# Tuning an antibody against a nuclear transport factor 2 family protein

The starting design is an antibody Fv that sits across helices and neighbouring loops of its target, a nuclear transport factor 2 family protein from Gammaproteobacteria. However plausible they look, the structures and binding effects described here are computed, not measured.

Target sequence: MSKELELAKYYFDLSNTSDFTAIATLFDEKSTFCTRNLDYFIGVKNIMSMQKAHHGSYQKLHWEVTTVEEVKSGVIRFEFDFSGLNKVNELIQFSGIEYVVIRDGIIRHIDIRSA

Starting design: VH: EVKLHQSGAELVNPGASVKISCKAPGYTSTGYFNEWVKQRPGHGLEWIGEIDLEDGETNYNEKFKDKATFTADTSSNTAYMQLSSLTSDDSAVYYCAKQPFRYWGQGTTVTVSS VL: DIELTQSPSSMYASLGERVTITCKASQDIRRPLNWFQQKPGKSPKTLIYHGMILQDGVPSRFSGSGSGQDYSLIISSLEFEDMGIYYCLQFRSPPHTFGGGTKLELK

Modelled complex:
């Protein structure tokens, strides 16, 4: 398993436990994040603010990884099923594709699409 | 390999101040935090604190909050640590580190004359 | 503060031997823990970050393992250039803290 694949899997594990302290160490000021709604974030502080708000809108959430592959060196493609119970007890579910781009042990970009 | 470049050795009098620089290569990110570490023979390593070069946010180890002051120059990717009111206990090698603690400077030896 | 306790404090080992150095935290770290090597008169060199990820340019004979409070650095087959002092450090919460070091010497 490459270091990049291991790091990308680690990021998903951290997301599933909402471990924001550790998540923040994987990004820097040049990192970017594009959500499936095409909201675009630059820098670890903006990315973390968005992630805290997103996770905080749920009572419980989970990303179930169905496929993972390093499609190019340092480019990891995940397929996942998301489920989340929001604050008004509605179940939100969708499937998605997530690219995690890693260089020098830093997540450079995350790109999420609906499946 | 990324290498941080620190300013040279200092020989200083008790009660004086010293300012140590830590410069990252221009292609290196300004990073979340630059870390500062003290190492004395027989005393191991101690974290002094950290500074974010982007916005100047600082966190100090309580033990060093009255000893060290951090500043930064984002345009040159350089962090600074000033040590004040020097005593013989401040004689040490001082390291900077980045990303967190993945890249290290070569160290700056500070010697406070008796 | 999170205290890190390394074991052993020093050891002798032969070339080709498997070496294991341990680091026990006083609290759950959950992986923000690095291993670094320091040779006499030299600056630290990070070997492993986030508990188990090998730093670029570090030989594959080095590996990290562990979770929670218990972490290990492993050298699968000791080489001459591996002599030095090995440290763990945690960056889970401030103040960031270091282990006391493990001095590794050739037999």
């Amino acid at each position: 398993m490459s270091k990049e694949l291991e790091l990308a899997k680690y990021y998903f594990d951290l997301s599933n436990t909402s471990d924001f302290t550790a998540i923040a160490t994987l990004f820097d000021e040049k990192s970017t994040f594009c959500t499936r709604n095409l909201d675009y974030f630059i820098g670890v502080k903006n990315i973390m603010s968005m992630q805290k708000a997103h996770h905080g809108s749920y009572q419980k959430l989970h990303w179930e990884v169905t496929t993972v592959e390093e499609v190019k060196s340092g480019v990891i493609r995940f397929e996942f099923d998301f489920s989340g119970l929001n604050k008004v007890n509605e179940l939100i579910q969708f499937s998605g594709i997530e690219y995690v781009v890693i260089r020098d042990g830093i997540i450079r970009h995350i790109d999420i699409r609906s499946a | 390999e990324v290498k941080l470049h620190q300013s040279g050795a200092e020989l200083v009098n008790p009660g004086a101040s010293v300012k140590i620089s830590c410069k990252a290569p221009g292609y290196t990110s300004t990073g979340y935090f630059n870390e500062w570490v003290k190492q004395r023979p027989g005393h191991g390593l101690e974290w002094i604190g950290e500074i974010d070069l982007e916005d100047g946010e600082t966190n100090y180890n309580e033990k060093f909050k009255d000893k060290a002051t951090f500043t930064a120059d984002t345009s040159s990717n350089t962090a600074y640590m000033q040590l004040s009111s020097l005593t013989s206990d401040d004689s040490a090698v001082y390291y900077c580190a980045k990303q967190p603690f993945r890249y290290w400077g070569q160290g700056t030896t500070v010697t406070v004359s008796s | 503060d999170i205290e890190l306790t390394q074991s052993p404090s020093s050891m002798y080992a032969s070339l080709g031997e498997r070496v294991t150095i341990t680091c026990k935290a006083s609290q759950d770290i959950r992986r923000p823990l690095n291993w670094f090597q320091q040779k006499p008169g030299k600056s630290p060199k990070t070997l492993i970050y986030h508990g188990m990820i090998l730093q670029d340019g570090v030989p594959s004979r080095f590996s990290g393992s562990g979770s929670g409070q218990d972490y290990s650095l492993i050298i699968s087959s000791l080489e001459f250039e591996d002599m030095g002092i090995y440290y763990c450090l945690q960056f889970r919460s401030p103040p960031h803290t270091f282990g006391g070091g493990t001095k590794l010497e050739l037999k």

Numbering runs sequentially along each chain, not by an antibody scheme. The light chain lies against the target helix bearing K3, E6, L7 and Y10 and reaches to target D19. The heavy chain meets the target's D28–E29 loop and K45. Both chains touch target T25.

## Round 1: Light-chain R30H

Light-chain R30, in CDR-L1, forms a salt bridge with target D19. Would R30H be considered an affinity-maturing replacement?

Result: No, predicted affinity erodes sharply. The variant has no reliable pose, so its contacts are unknown. Histidine, shorter and mostly neutral, is probably a poorer partner for aspartate.

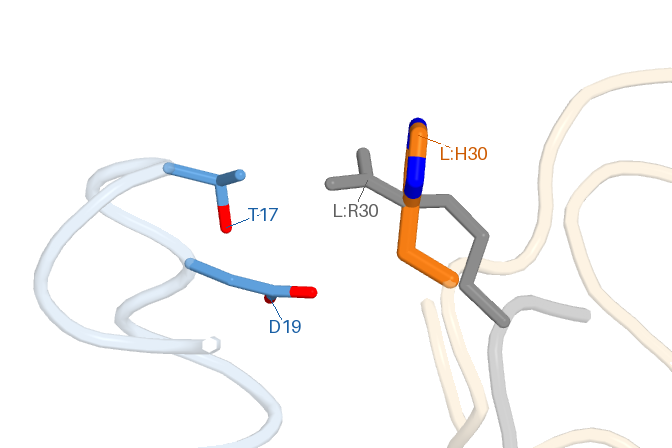
Light-chain R30H, with the old side chain in gray, the new one in orange, and target T17 and D19 in blue. Each close-up shows one of several predicted models, with close polar atoms joined by dashes; the text goes by what most predictions agree on, which may be fewer bonds.

## Round 2: Light-chain Q55M

Light-chain Q55, in CDR-L2, only grazes target K3. How would Q55M change the interaction?

Result: It is predicted to strengthen it, and this variant becomes the current lead. M55 makes a backbone hydrogen bond with target K3, while heavy-chain R102 trades its bond to the backbone of target D104 for bonds to those of T25 and G105. A subtle reseating may explain the gain. Light-chain R30 loses its salt bridge, so that bridge alone may not explain round 1.

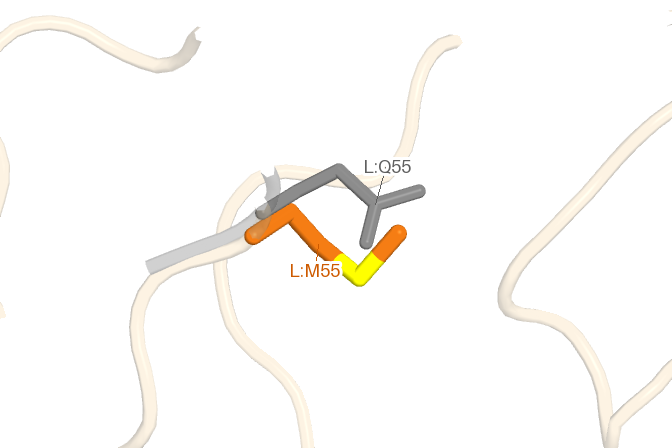
Light-chain Q55M, with no target residue near enough to draw.

## Round 3: Light-chain L54N

Light-chain L54, in CDR-L2, rests against target K3. True or false: L54N would cost the antibody some binding.

Result: False; predicted binding is about the same, and the current lead stays. Asparagine hardly reaches K3, which suggests that leucine's packing contributes little.

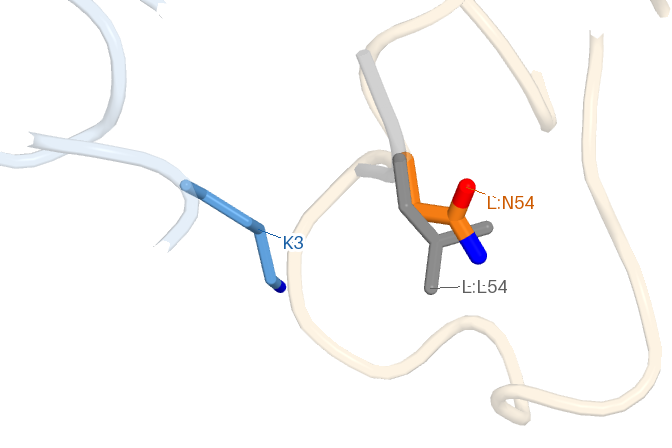
Light-chain L54N beside target K3.

## Round 4: Light-chain I53K

Light-chain I53, in CDR-L2, nestles against target E6 and L7. Would I53K mature affinity?

Result: No, computed affinity falls steeply, and no dependable pose emerges. A long, charged lysine probably suits the greasy surface around L7 poorly.

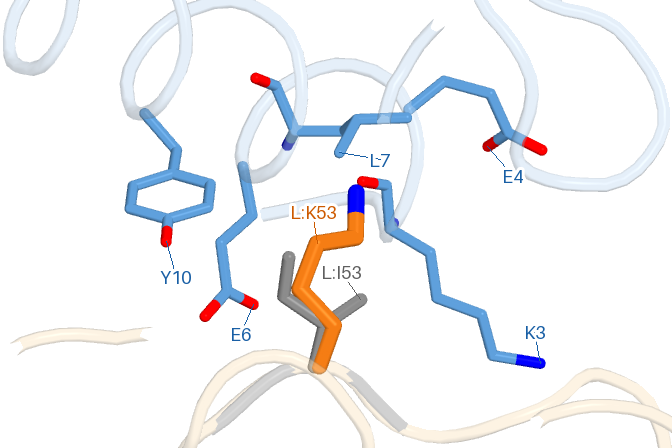
Light-chain I53K laid onto the earlier design's pose, near target K3, E4, E6, L7 and Y10.

## Round 5: Heavy-chain N34T

Heavy-chain N34, in CDR-H1, has no lasting contact with the target. What would N34T do to the interaction?

Result: It is expected to strengthen it, and N34T joins light-chain Q55M in the current lead. Threonine makes no consistent contact either, so the contacts leave this gain unexplained.

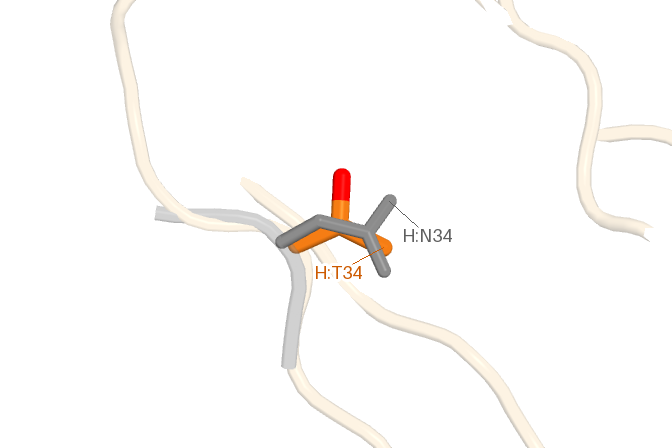
Heavy-chain N34T, with no target residue within drawing range.

## Round 6: Heavy-chain Y32D

Heavy-chain Y32, in CDR-H1, leans on target T25. True or false: Y32D would sacrifice some binding.

Result: True, much of the predicted binding is lost. Aspartate keeps no stable contact with the target. The likely cost is exchanging a broad ring for a small charged group that cannot cover T25.

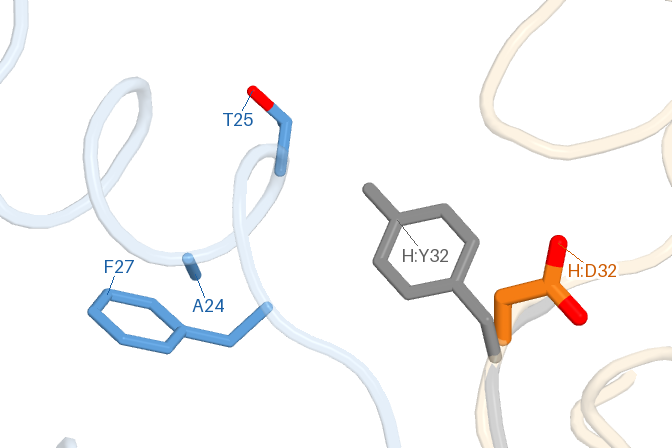
Heavy-chain Y32D with target A24, T25 and F27.

## Round 7: Light-chain I53T

Light-chain I53 still lies against target E6 and L7. Would I53T count as affinity-maturing?

Result: No, modelled affinity drops heavily, and the variant cannot be placed with confidence. Threonine keeps isoleucine's branching but is smaller and polar. Together with I53K, this suggests a need for hydrophobic bulk.

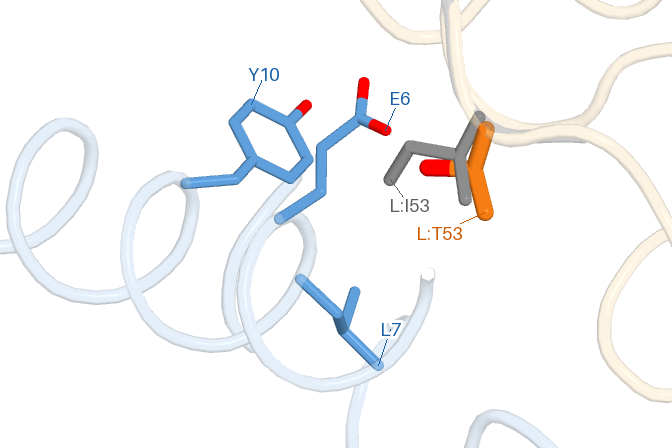
Light-chain I53T laid onto the earlier design's pose, near target E6, L7 and Y10.

## Round 8: Heavy-chain R102T

Heavy-chain R102, in CDR-H3, hydrogen-bonds to the backbone of target T25 and G105. How would R102T alter the interaction?

Result: It is predicted to weaken it greatly. Threonine holds no steady contact, and heavy-chain S29 and T30 let go of target D28 and E29. Arginine's long reach to backbone oxygens may help seat the whole heavy chain.

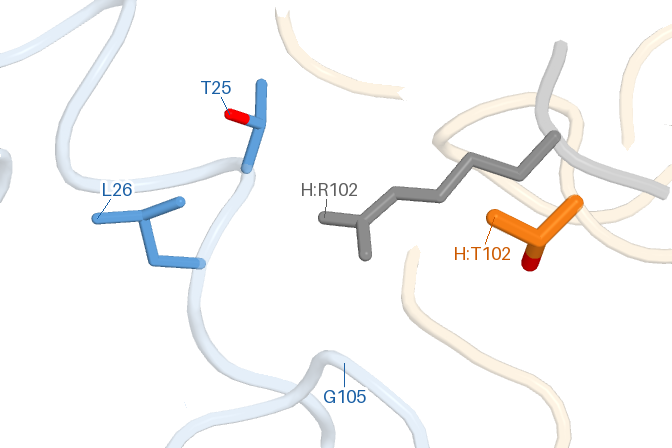
Heavy-chain R102T with target T25, L26 and G105.

## Round 9: Heavy-chain G26Q

Heavy-chain G26, in CDR-H1, does not consistently touch the target. True or false: G26Q would reduce binding.

Result: False; computed binding is roughly retained, and the current lead keeps glycine. Glutamine also finds no regular partner, probably because this position lies outside the interface.

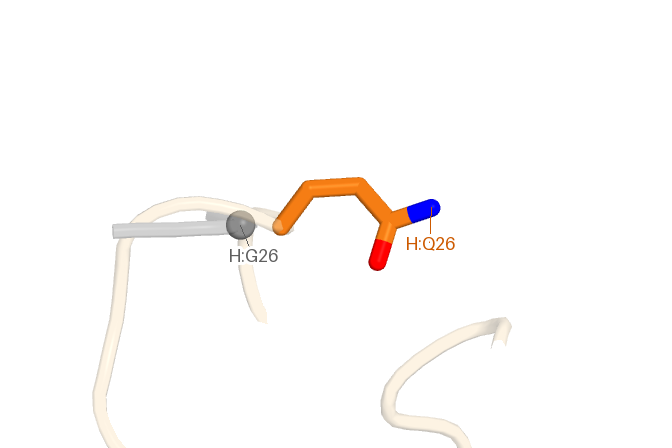
Heavy-chain G26Q, with no target residue close enough to show.

## Round 10: Heavy-chain T28W

Heavy-chain T28, in CDR-H1, brushes target K30. Would T28W improve affinity?

Result: No, predicted affinity erodes. Despite its size, tryptophan establishes no lasting contact, so this edge apparently offers no pocket for a large ring.

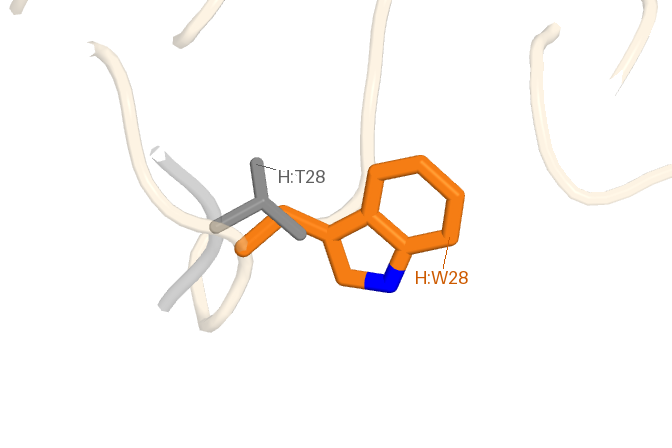
Heavy-chain T28W, with no target residue near enough to draw.

## Round 11: Light-chain R31L

Light-chain R31, in CDR-L1, lies against target Y10. How would R31L affect the interaction?

Result: It is expected to weaken it severely. Leucine still packs against Y10, but light-chain H50 loses its hydrogen bond to that tyrosine, and heavy-chain S29 and Y32 come off target D28 and T25. New contacts, from heavy-chain R102 to the target D104 backbone and from light-chain I53 to target K3, apparently fail to compensate. Arginine may offer the ring a cation–π attraction that leucine cannot.

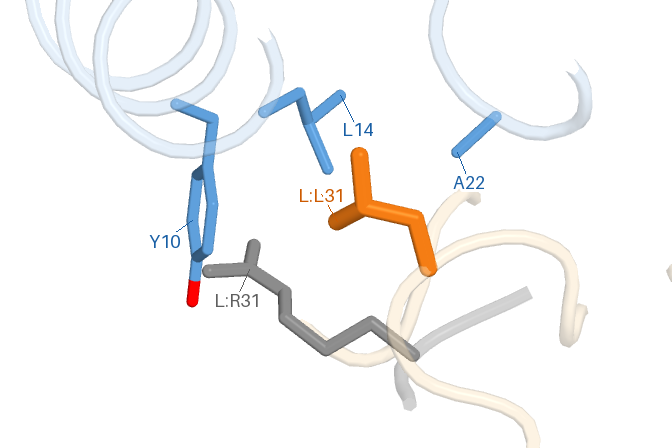
Light-chain R31L with target Y10, L14 and A22.

## Round 12: Light-chain L54I

Light-chain L54 packs against target K3. True or false: L54I, a swap between isomers, would cost some binding.

Result: True, modelled binding declines. Isoleucine keeps the K3 contact. Heavy-chain R102 gains packing on target G105 and light-chain Y49 bonds to the target T25 backbone, but heavy-chain Y32 leaves T25. Branching nearer the backbone may shift how the antibody sits.

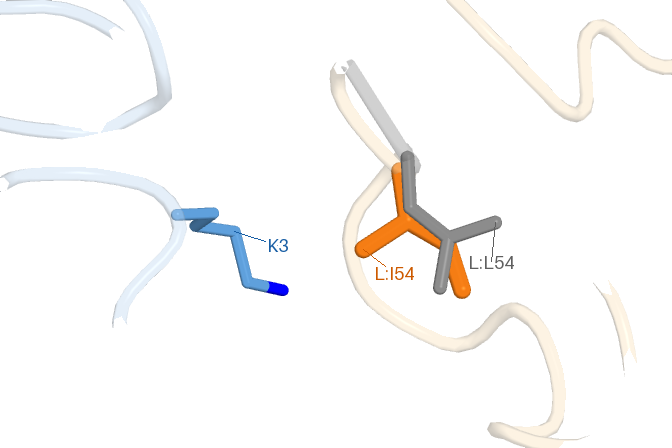
Light-chain L54I beside target K3.

## Round 13: Light-chain L54V

L54V puts a smaller side chain where light-chain L54 meets target K3. Would it mature affinity?

Result: No, it lowers predicted affinity. Valine only skims K3, but so does asparagine, which is tolerated. The likelier culprit is the β-branching that valine shares with isoleucine.

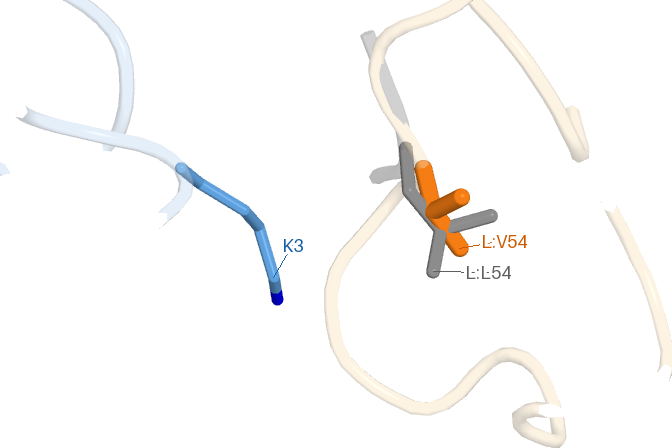
Light-chain L54V beside target K3.

## Round 14: Light-chain M52K

In the current lead, light-chain M52 of CDR-L2 makes only glancing contact with target E6. How would M52K change the interaction?

Result: It is predicted to strengthen it, and M52K enters the current lead. Lysine likewise just grazes E6, with no salt bridge. Longer-range attraction to the glutamate is plausible, though the contacts do not establish it.

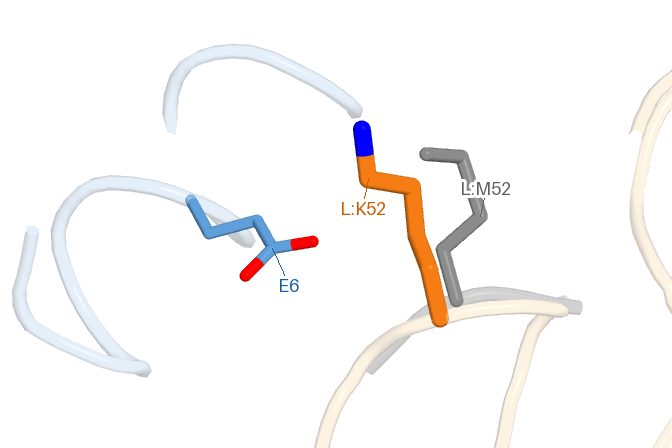
Light-chain M52K beside target E6.

## Round 15: Light-chain R31M

Light-chain R31 rests on target Y10. True or false: R31M, which keeps a long, flexible side chain, would give up some binding.

Result: True, and the computed loss is large. Methionine makes a backbone hydrogen bond with Y10 in place of the packing. Since leucine also fares badly, arginine's charged tip probably matters.

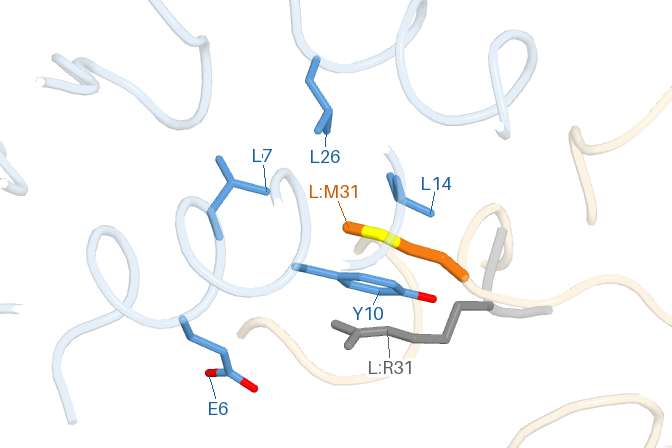
Light-chain R31M with target E6, L7, Y10, L14 and L26.

## Round 16: Light-chain R92V

Light-chain R92, in CDR-L3, forms a salt bridge with target D19. Would R92V be an affinity-maturing replacement?

Result: No, predicted affinity plunges, and no trustworthy pose is found. Valine cannot pair with aspartate, so an electrostatic anchor is presumably lost.

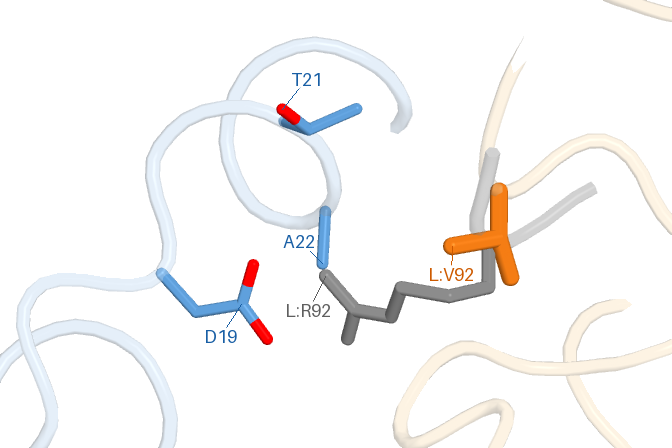
Light-chain R92V with target D19, T21 and A22.

## Round 17: Heavy-chain G31R

Heavy-chain G31, in CDR-H1, makes a backbone hydrogen bond to target E29. What would G31R do to the interaction?

Result: It is expected to weaken it drastically. Arginine packs against E29 without forming a salt bridge, and the backbone bond disappears. Heavy-chain S29 loses its hydrogen bond to target D28, while heavy-chain Y32 and Q99 lose their packing on target A24 and I106. Glycine's small size probably permits the loop's close approach.

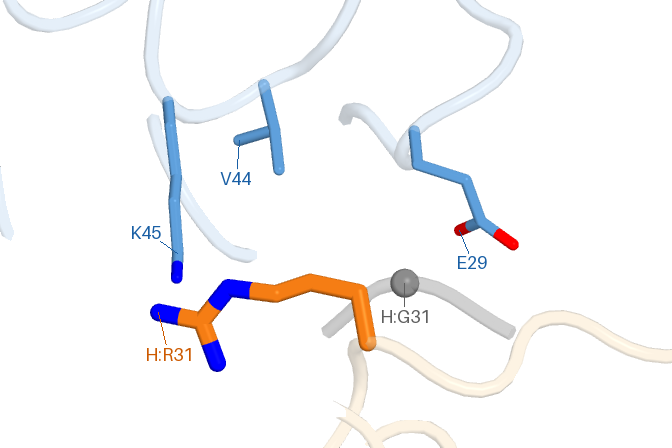
Heavy-chain G31R with target E29, V44 and K45.

## Round 18: Light-chain M55K

Light-chain M55 now touches target K3 only lightly. True or false: M55K would cost some binding.

Result: True, predicted binding falls far below that of the current lead. The light touch on K3 persists, but heavy-chain Y32 comes away from target T25. Unlike glutamine or methionine, lysine brings a positive charge, which may repel K3 or disturb local packing.

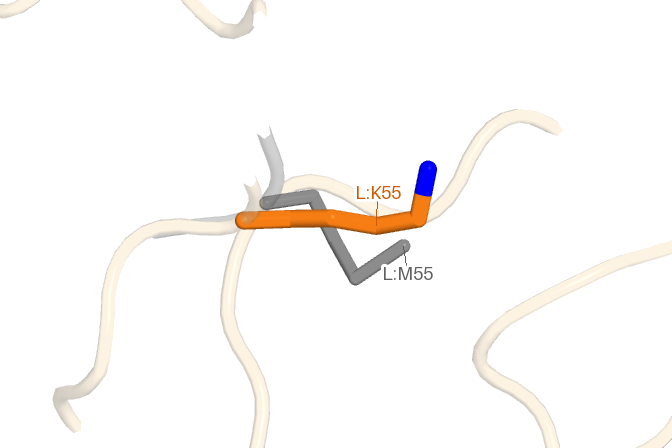
Light-chain M55K, with no target residue close enough to show.

## The final design

The best design carries light-chain Q55M and M52K with heavy-chain N34T. Its interface is confidently modelled, and its predicted binding is far better than the starting design's.

Final design: VH: EVKLHQSGAELVNPGASVKISCKAPGYTSTGYFTEWVKQRPGHGLEWIGEIDLEDGETNYNEKFKDKATFTADTSSNTAYMQLSSLTSDDSAVYYCAKQPFRYWGQGTTVTVSS VL: DIELTQSPSSMYASLGERVTITCKASQDIRRPLNWFQQKPGKSPKTLIYHGKILMDGVPSRFSGSGSGQDYSLIISSLEFEDMGIYYCLQFRSPPHTFGGGTKLELK

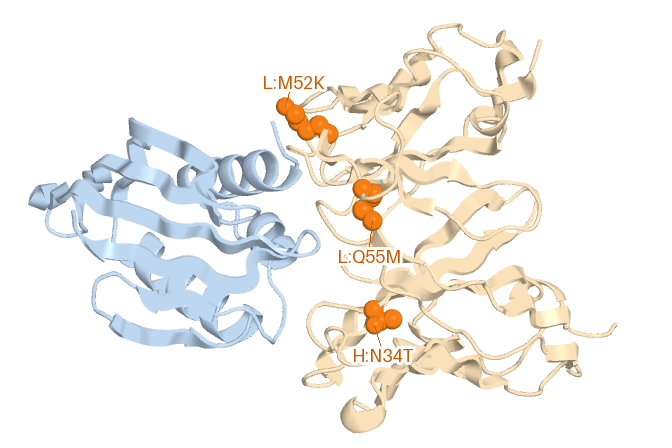
The whole final complex, with the target in pale blue, the antibody in pale orange and the side chains that differ from the start as orange spheres.

## What this target wants from a binder

On the light chain, the predictions favor hydrophobic I53 against target E6 and L7, R31 on target Y10, and R92 paired with target D19. They also prefer arginine to histidine at position 30. On the heavy chain, they favor tiny G31 beside target E29, aromatic Y32 over target A24 and T25, and long R102 reaching the target backbone at T25 and G105.

Other contacts appear in both the starting and final designs but go untested. Acidic heavy-chain D52, D55 and E57 pair with target K45, light-chain H50 bonds to target Y10 and T25, and heavy-chain P100 and light-chain F91 press on T25.

The predicted gains come from positions with little direct contact: methionine at light-chain 55, lysine at light-chain 52 and threonine at heavy-chain 34. The predictions argue against lysine or threonine at light-chain 53, β-branching at light-chain 54, positive charge at light-chain 55, and bulk at heavy-chain 28 or 31. Overall, they favor keeping the arginines and close packing intact while exploring the positions around them.